User: The target is an amidase domain-containing protein, or possibly one domain of it, and the binder is an antibody Fv.

Target sequence: MRYERRQDAAYRAGQLAVTNLQAALALAGLVLPSLSNDGPVGCRGLVRLGGCSTDLANRLAEVIAAGAHALQDR

Starting design: VH: QVQLVQSGAEVKKPGASVKVSCKASGYTFTEFFMHWVRQAPGQGLEWMGNIDPEDGDTNYAEKFKNRVTMTRDTSISTAYMELSRLRSDDTAVYYCARPSYYSLLGYWGQGTLVTVSS VL: DIVMTQSPLSLPVTPGEPASISCRSSQNLRYKDVNDLLEWYLQKPGQSPQLLIYKASNRASGVPDRFSGSGSGTDFTLKISRVEAEDVGVYYCFQFRHSPPTFGQGTKVEIK

Folding the sequences together gives this model.
Amino acid sequence: MRYERRQDAAYRAGQLAVTNLQAALALAGLVLPSLSNDGPVGCRGLVRLGGCSTDLANRLAEVIAAGAHALQDR
Amino acid sequence: QVQLVQSGAEVKKPGASVKVSCKASGYTFTEFFMHWVRQAPGQGLEWMGNIDPEDGDTNYAEKFKNRVTMTRDTSISTAYMELSRLRSDDTAVYYCARPSYYSLLGYWGQGTLVTVSS
Amino acid sequence: DIVMTQSPLSLPVTPGEPASISCRSSQNLRYKDVNDLLEWYLQKPGQSPQLLIYKASNRASGVPDRFSGSGSGTDFTLKISRVEAEDVGVYYCFQFRHSPPTFGQGTKVEIK
């Protein structure tokens, strides 16, 4: 039961991570078409980001770089 | 590159304890659970338990829970498995194993032979 | 404990011929209609086990495409389309859907 409860908790963490990432991507006008909750692996959650176009990957890189610079300016 | 390097072979008498170490390198030690699996000579594989190195929390197979203790030292990226009240049927190769991002036992240590004999 | 039953337990093969190993679980291994938490491992002579197949049917990185996994729920199969000499060893199915995670008895594949 403890093992199974931890496995379920890891799966729920994956669901939350997908939801959070989808919401953040939406703020930037982006969609990862293959994003999915692909876990759990034992007691650890797993999210698959999946494949995407080169254009989407570059746009994602721009958003991440901008965000990282903003955090440094704090 | 992920590596799991285990301590050397041990010879023990019945009733003693053994503590096997597994030193991890090539990744963030606290990111992945560490699993322990044993294999008696000429026999199959048997899962013993695991530990979350982040907080030290453990899951033990019921067969071992009264005799096994799994611990870790995050400062040296090392996991430990201690088995007490040893019997001759505890003679086995003991493996540590780490998950990959998609599998439970993606990376394995080289194994540690523990021989229990009078 | 979940019993994983492999068949056959010994499998002598001629190089170049196909091989097939069956694994049956005493309980369903499907997790929330997402994945079967079933893996296949190969232990070559004198070595630690190595992952071949995860989630019943996906090849691990570096595993040749002559290996394939299939099945769902309680019945699973590992196939080798053309056995090579380097494929000898003991093959184990493994489940981690239920506690404790358990292995099959192993299938020893050897050249005849």

What is the site like?

Advisor: It spans a helical stretch from target R2 to Y11 and a loop region from D38 to R48, mixing charged and nonpolar side chains. Every structure and every effect on binding described here is a computational prediction, not a measurement. Numbering runs sequentially along each chain, without an antibody scheme. The baseline is the best design so far, initially the starting one.

User: What happens with heavy-chain F33D, T58Y and L104R?

Advisor: Originally, F33 lies against target R6, C43 and R44, the T58 backbone hydrogen-bonds to target R2, and L104 rests on target V41. The design ranks worse. D33 forms a salt bridge with target R6, Y58 keeps the backbone bond, and R104 bonds to the target P40 backbone. These polar contacts may not repay the lost nonpolar packing.

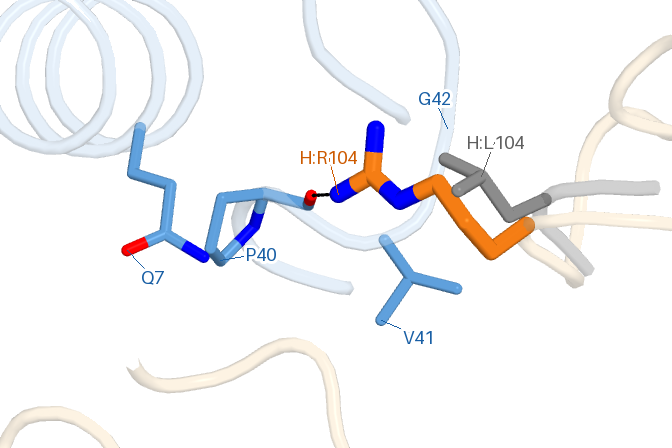
Heavy-chain L104R, with the old side chain gray, the new one orange, and target Q7, P40, V41 and G42 blue. The close-ups each come from a single predicted structure, whose polar contacts are dashed; the text follows the consensus of the predictions, so the two can differ.

User: And heavy-chain S103T with light-chain Y31M and S99P?

Advisor: S103 grazes target V41. Y31 contacts target Q7, Y11 and P40 and hydrogen-bonds to D8, while S99 meets target Y3 and bonds through its backbone to E4. The modelled interface deteriorates sharply. No reliable pose emerges, so the loss of tyrosine's ring and proline's missing backbone NH are only possible causes.

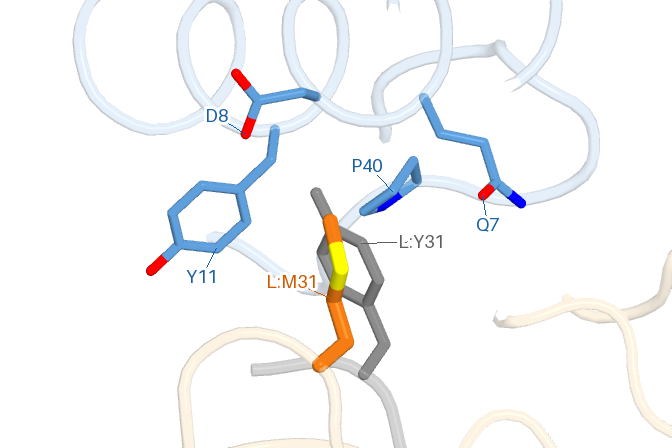
Light-chain Y31M with target Q7, D8, Y11 and P40.

User: What about heavy-chain P99E with light-chain L37F and H98K?

Advisor: All three start with marginal contacts: P99 with target V41, L37 with target Q7 and P40, and H98 with target Y3 and E4. Predicted affinity increases, making this the baseline. E99 forms a salt bridge with target R44, F37 packs against target Q7 and P40, and K98 against target E4. Target R44 also trades a backbone bond with heavy-chain E31 for bonds with S100 and Y101. Charge pairing and fuller packing may both contribute.

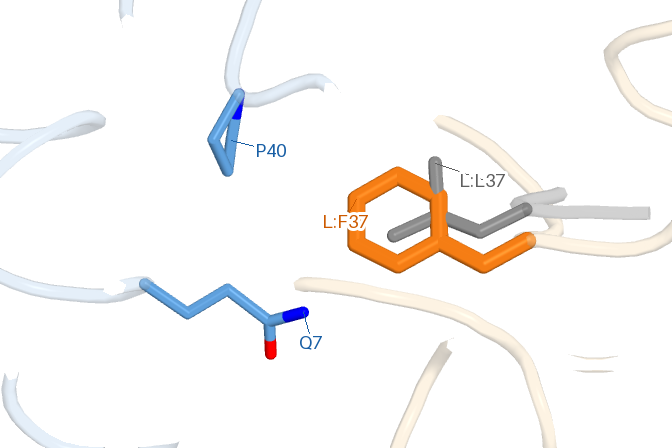
Light-chain L37F with target Q7 and P40.

User: How does heavy-chain L104N fare with light-chain R97F and S99M?

Advisor: L104 covers target V41, R97 hydrogen-bonds to target Q7, and S99 contacts target Y3 and E4. The combination is predicted to be harmful. M99 preserves serine's contacts, but N104 and F97 hardly reach the target, suggesting that the lost packing and hydrogen bond matter.

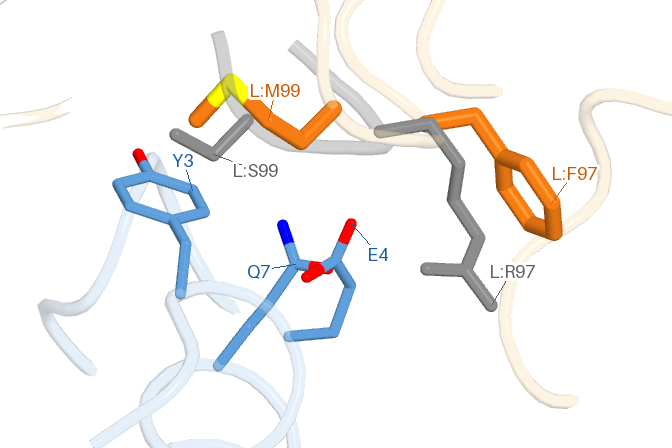
Light-chain S99M and R97F with target Y3, E4 and Q7.

User: And heavy-chain Y101D and S103T with light-chain P101L?

Advisor: Y101 makes a backbone bond to target R44, S103 skims target V41 and R44, and P101 skims target Y3. The modelled interface improves, and all three substitutions carry forward. D101 and T103 keep the same contacts, L101 settles against target Y3, and heavy-chain Y102 gains a hydrogen bond to target D38. Leucine's reach and extra negative charge near target R44 are both plausible contributors.

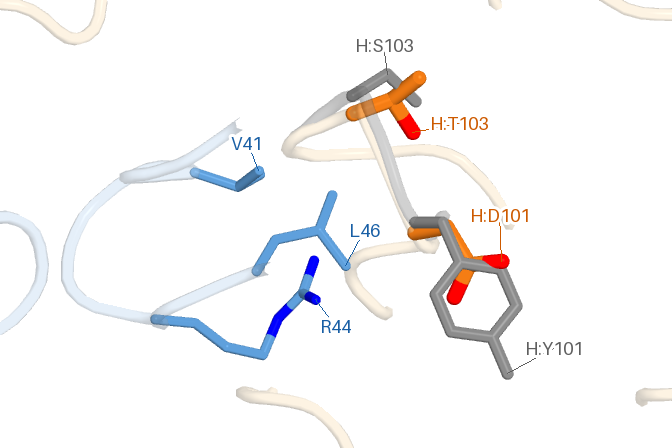
Heavy-chain Y101D and S103T with target V41, R44 and L46.

User: What do light-chain A56G and F96Y do?

Advisor: A56 has no stable target contact, and the F96 backbone bonds to target Y3 and Q7. The ranking is essentially unchanged, so the baseline stays. G56 also lacks a partner, and Y96 keeps both bonds, which need no hydroxyl.

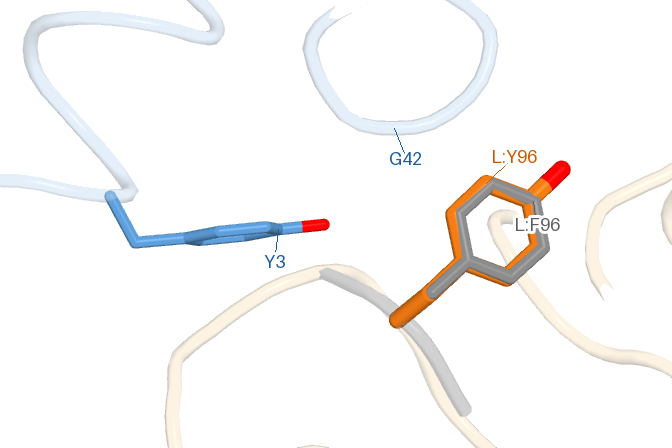
Light-chain F96Y with target Y3 and G42.

User: How about heavy-chain F32L and L104H with light-chain S99P?

Advisor: F32 leans on target R44, L104 on target V41, and S99 engages target Y3 and E4. Predicted affinity decreases greatly. L32 retains its contact, and H104 contacts target V41 and G42, even bonding to the latter's backbone. P99, however, loses the bond to target E4. Proline cannot donate a backbone hydrogen bond, which makes it a suspect, though histidine may also suit its nonpolar surroundings poorly.

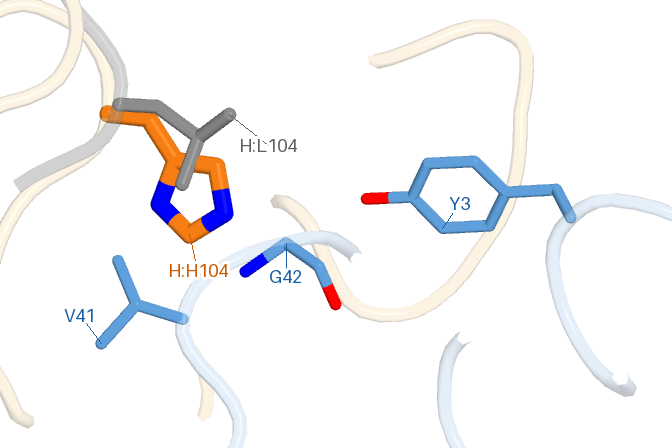
Heavy-chain L104H with target Y3, V41 and G42.

User: What if light-chain V34G accompanies F96Y?

Advisor: V34 only brushes target Y11 and G39, while F96 has its backbone bonds to target Y3 and Q7. This design ranks better and becomes the baseline. G34 makes no lasting contact, and Y96 adds packing against target G42. Nearby, light-chain K32 gains a salt bridge to target D8, and light-chain D33 meets target Y11. Since F96Y brings no gain alongside A56G, glycine may be helping by letting its loop settle differently.

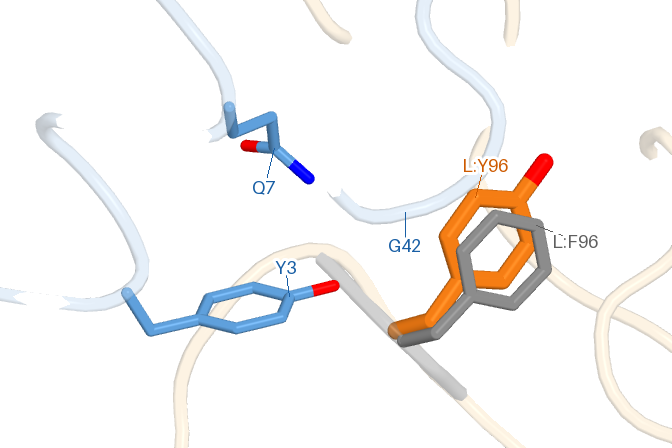
Light-chain F96Y with target Y3, Q7 and G42.

User: And heavy-chain L104R with light-chain F37M and S99M?

Advisor: L104 now covers target V41 and G42, F37 covers target Q7 and P40, and S99 contacts target Y3 and E4. The design ranks far worse. R104 stays against target V41 and hydrogen-bonds to Y3, and M99 keeps serine's contacts, but M37 scarcely reaches its partners. Losing the ring and placing a charge beside valine could both be costly.

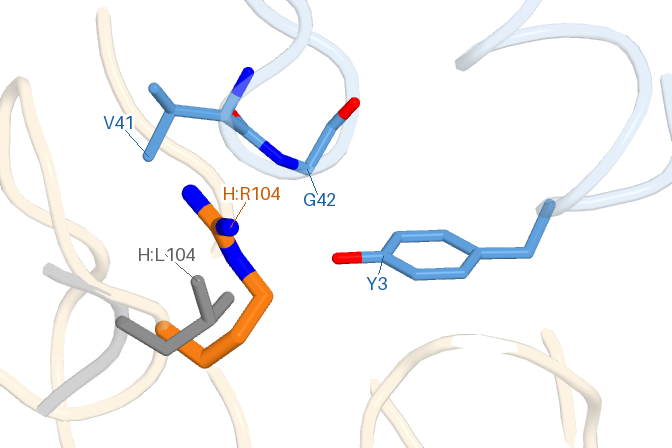
Heavy-chain L104R with target Y3, V41 and G42.

User: What comes of heavy-chain N59P with light-chain Y31A and Y96P?

Advisor: N59 touches target Y3 and hydrogen-bonds to R6. Y31 spans target Q7, D8, Y11 and P40, and Y96 contacts target Y3, Q7 and G42. Together, the substitutions are predicted to be very harmful. P59 loses its contacts, A31 only grazes target D8, and P96 keeps just the backbone bonds. Stripping away so much side-chain contact probably explains the decline.

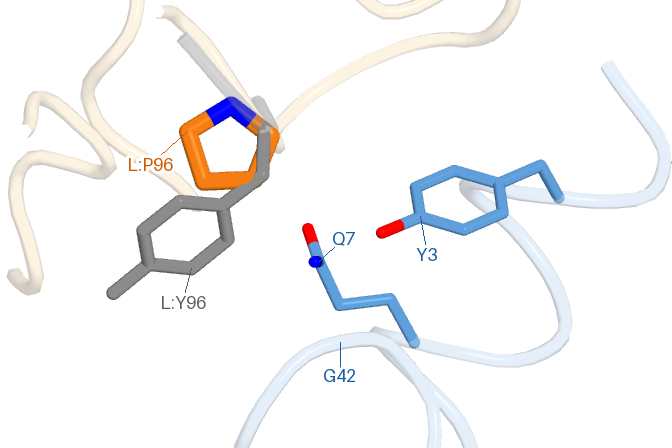
Light-chain Y96P with target Y3, Q7 and G42.

User: What about heavy-chain Y102R with light-chain F37Y and R97N?

Advisor: Y102 lies against target D38 and L46, hydrogen-bonding to the former. F37 contacts target Q7 and P40, and R97 bonds to that same glutamine. The modelled interface deteriorates. R102 forms a salt bridge with target D38 but sits close to the positive target R48. Y37 keeps only target P40, and N97 loses the hydrogen bond. Repulsion and a looser hold on target Q7 are likely costs.

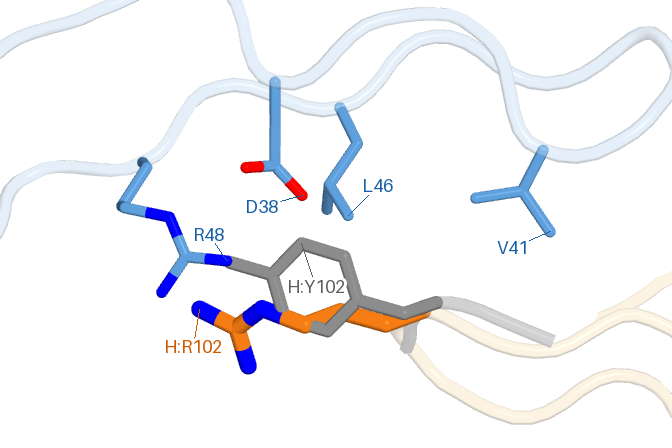
Heavy-chain Y102R with target D38, V41, L46 and R48.

User: And heavy-chain F32Q with Y102E?

Advisor: F32 rests on target R44, and Y102 on target D38 and L46. Predicted affinity holds about level, and neither substitution is kept. Q32 hydrogen-bonds to target R44. E102 and heavy-chain D101 both pair with target R48, but E102 also lies near the negative target D38, so gains and losses may cancel.

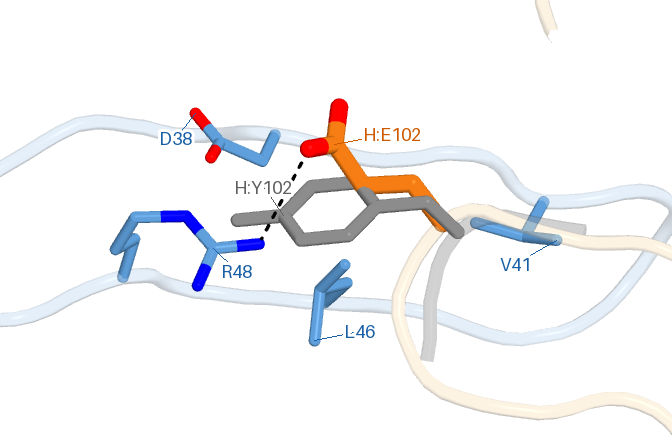
Heavy-chain Y102E with target D38, V41, L46 and R48.

User: How do heavy-chain D101S and L104G fare with light-chain D33E?

Advisor: D101 has a backbone bond to target R44, L104 covers target V41 and G42, and D33 touches target Y11. The modelled interface deteriorates markedly. S101 makes only glancing contacts, while G104 and E33 make no stable ones. Glycine plausibly leaves a gap over target V41, though the three losses cannot be separated.

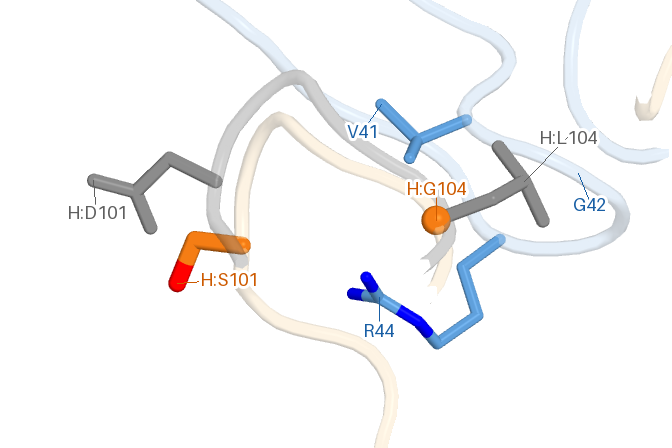
Heavy-chain D101S and L104G with target V41, G42 and R44.

User: What about heavy-chain D101N with light-chain D33N?

Advisor: These aspartates contact target R44 and Y11, respectively. The pair is predicted to be harmless but brings no gain, so the baseline stands. Both contacts survive, and N33 adds a bond to the target G39 backbone. Shape may matter more than charge at these positions.

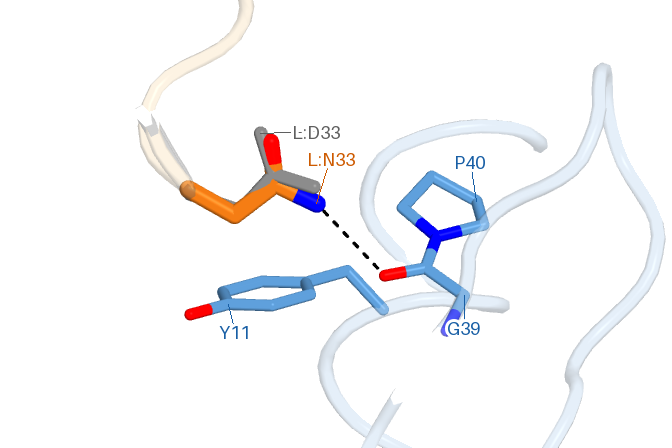
Light-chain D33N with target Y11, G39 and P40.

User: And heavy-chain T58Y and S100N with light-chain K98S?

Advisor: T58 makes backbone bonds to target R2 and R6, S100 makes one to target R44, and K98 lies against target E4. The design ranks about the same and is not adopted. The backbone bonds persist, presumably because they depend little on the side chains, and S98 replaces packing with a hydrogen bond to target E4.

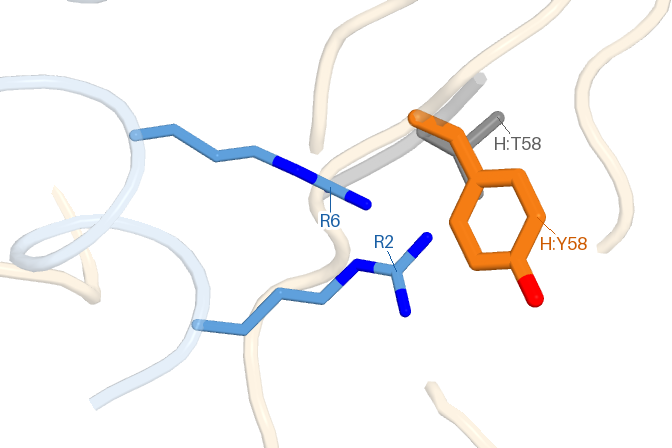
Heavy-chain T58Y with target R2 and R6.

User: Which design is best overall?

Advisor: It combines heavy-chain P99E, Y101D and S103T with light-chain V34G, L37F, F96Y, H98K and P101L. It ranks far better than the start, and its interface is predicted with confidence.

Final design: VH: QVQLVQSGAEVKKPGASVKVSCKASGYTFTEFFMHWVRQAPGQGLEWMGNIDPEDGDTNYAEKFKNRVTMTRDTSISTAYMELSRLRSDDTAVYYCARESDYTLLGYWGQGTLVTVSS VL: DIVMTQSPLSLPVTPGEPASISCRSSQNLRYKDGNDFLEWYLQKPGQSPQLLIYKASNRASGVPDRFSGSGSGTDFTLKISRVEAEDVGVYYCFQYRKSPLTFGQGTKVEIK

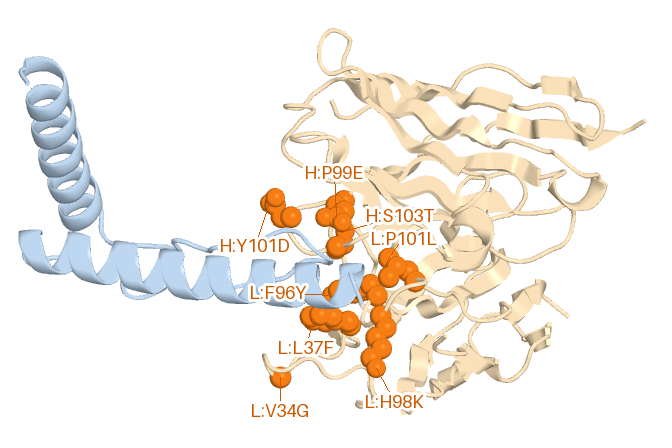
The whole final complex, with the target pale blue, the binder pale orange, and side chains that differ from the start as orange spheres.

User: What does this target want from a binder?

Advisor: Along the target loop, the predictions favor surrounding R44 with an acid at heavy-chain 99, a ring at heavy-chain 33, and backbone bonds from heavy-chain 100 and 101. They also favor nonpolar heavy-chain L104 over target V41 and G42. Every design replacing that leucine ranks worse, although none replaces it alone.

Along the helix, they favor aromatic light-chain Y31 and F37 bridging target Q7 and P40, and nonpolar light-chain L101 against target Y3. Hydrogen-bonding side chains suit light-chain 97, facing target Q7, and heavy-chain 59, facing target R6. Glycine at light-chain 34 may help its neighbours reach the target, while heavy-chain 58 and 100 and light-chain 98 appear tolerant of change.

The predictions argue against proline at light-chain 99, arginine at heavy-chain 102 beside target R48, and giving up the packing at heavy-chain 33 and 104 for polar contacts. Because the substitutions come in groups, each of these preferences remains an inference.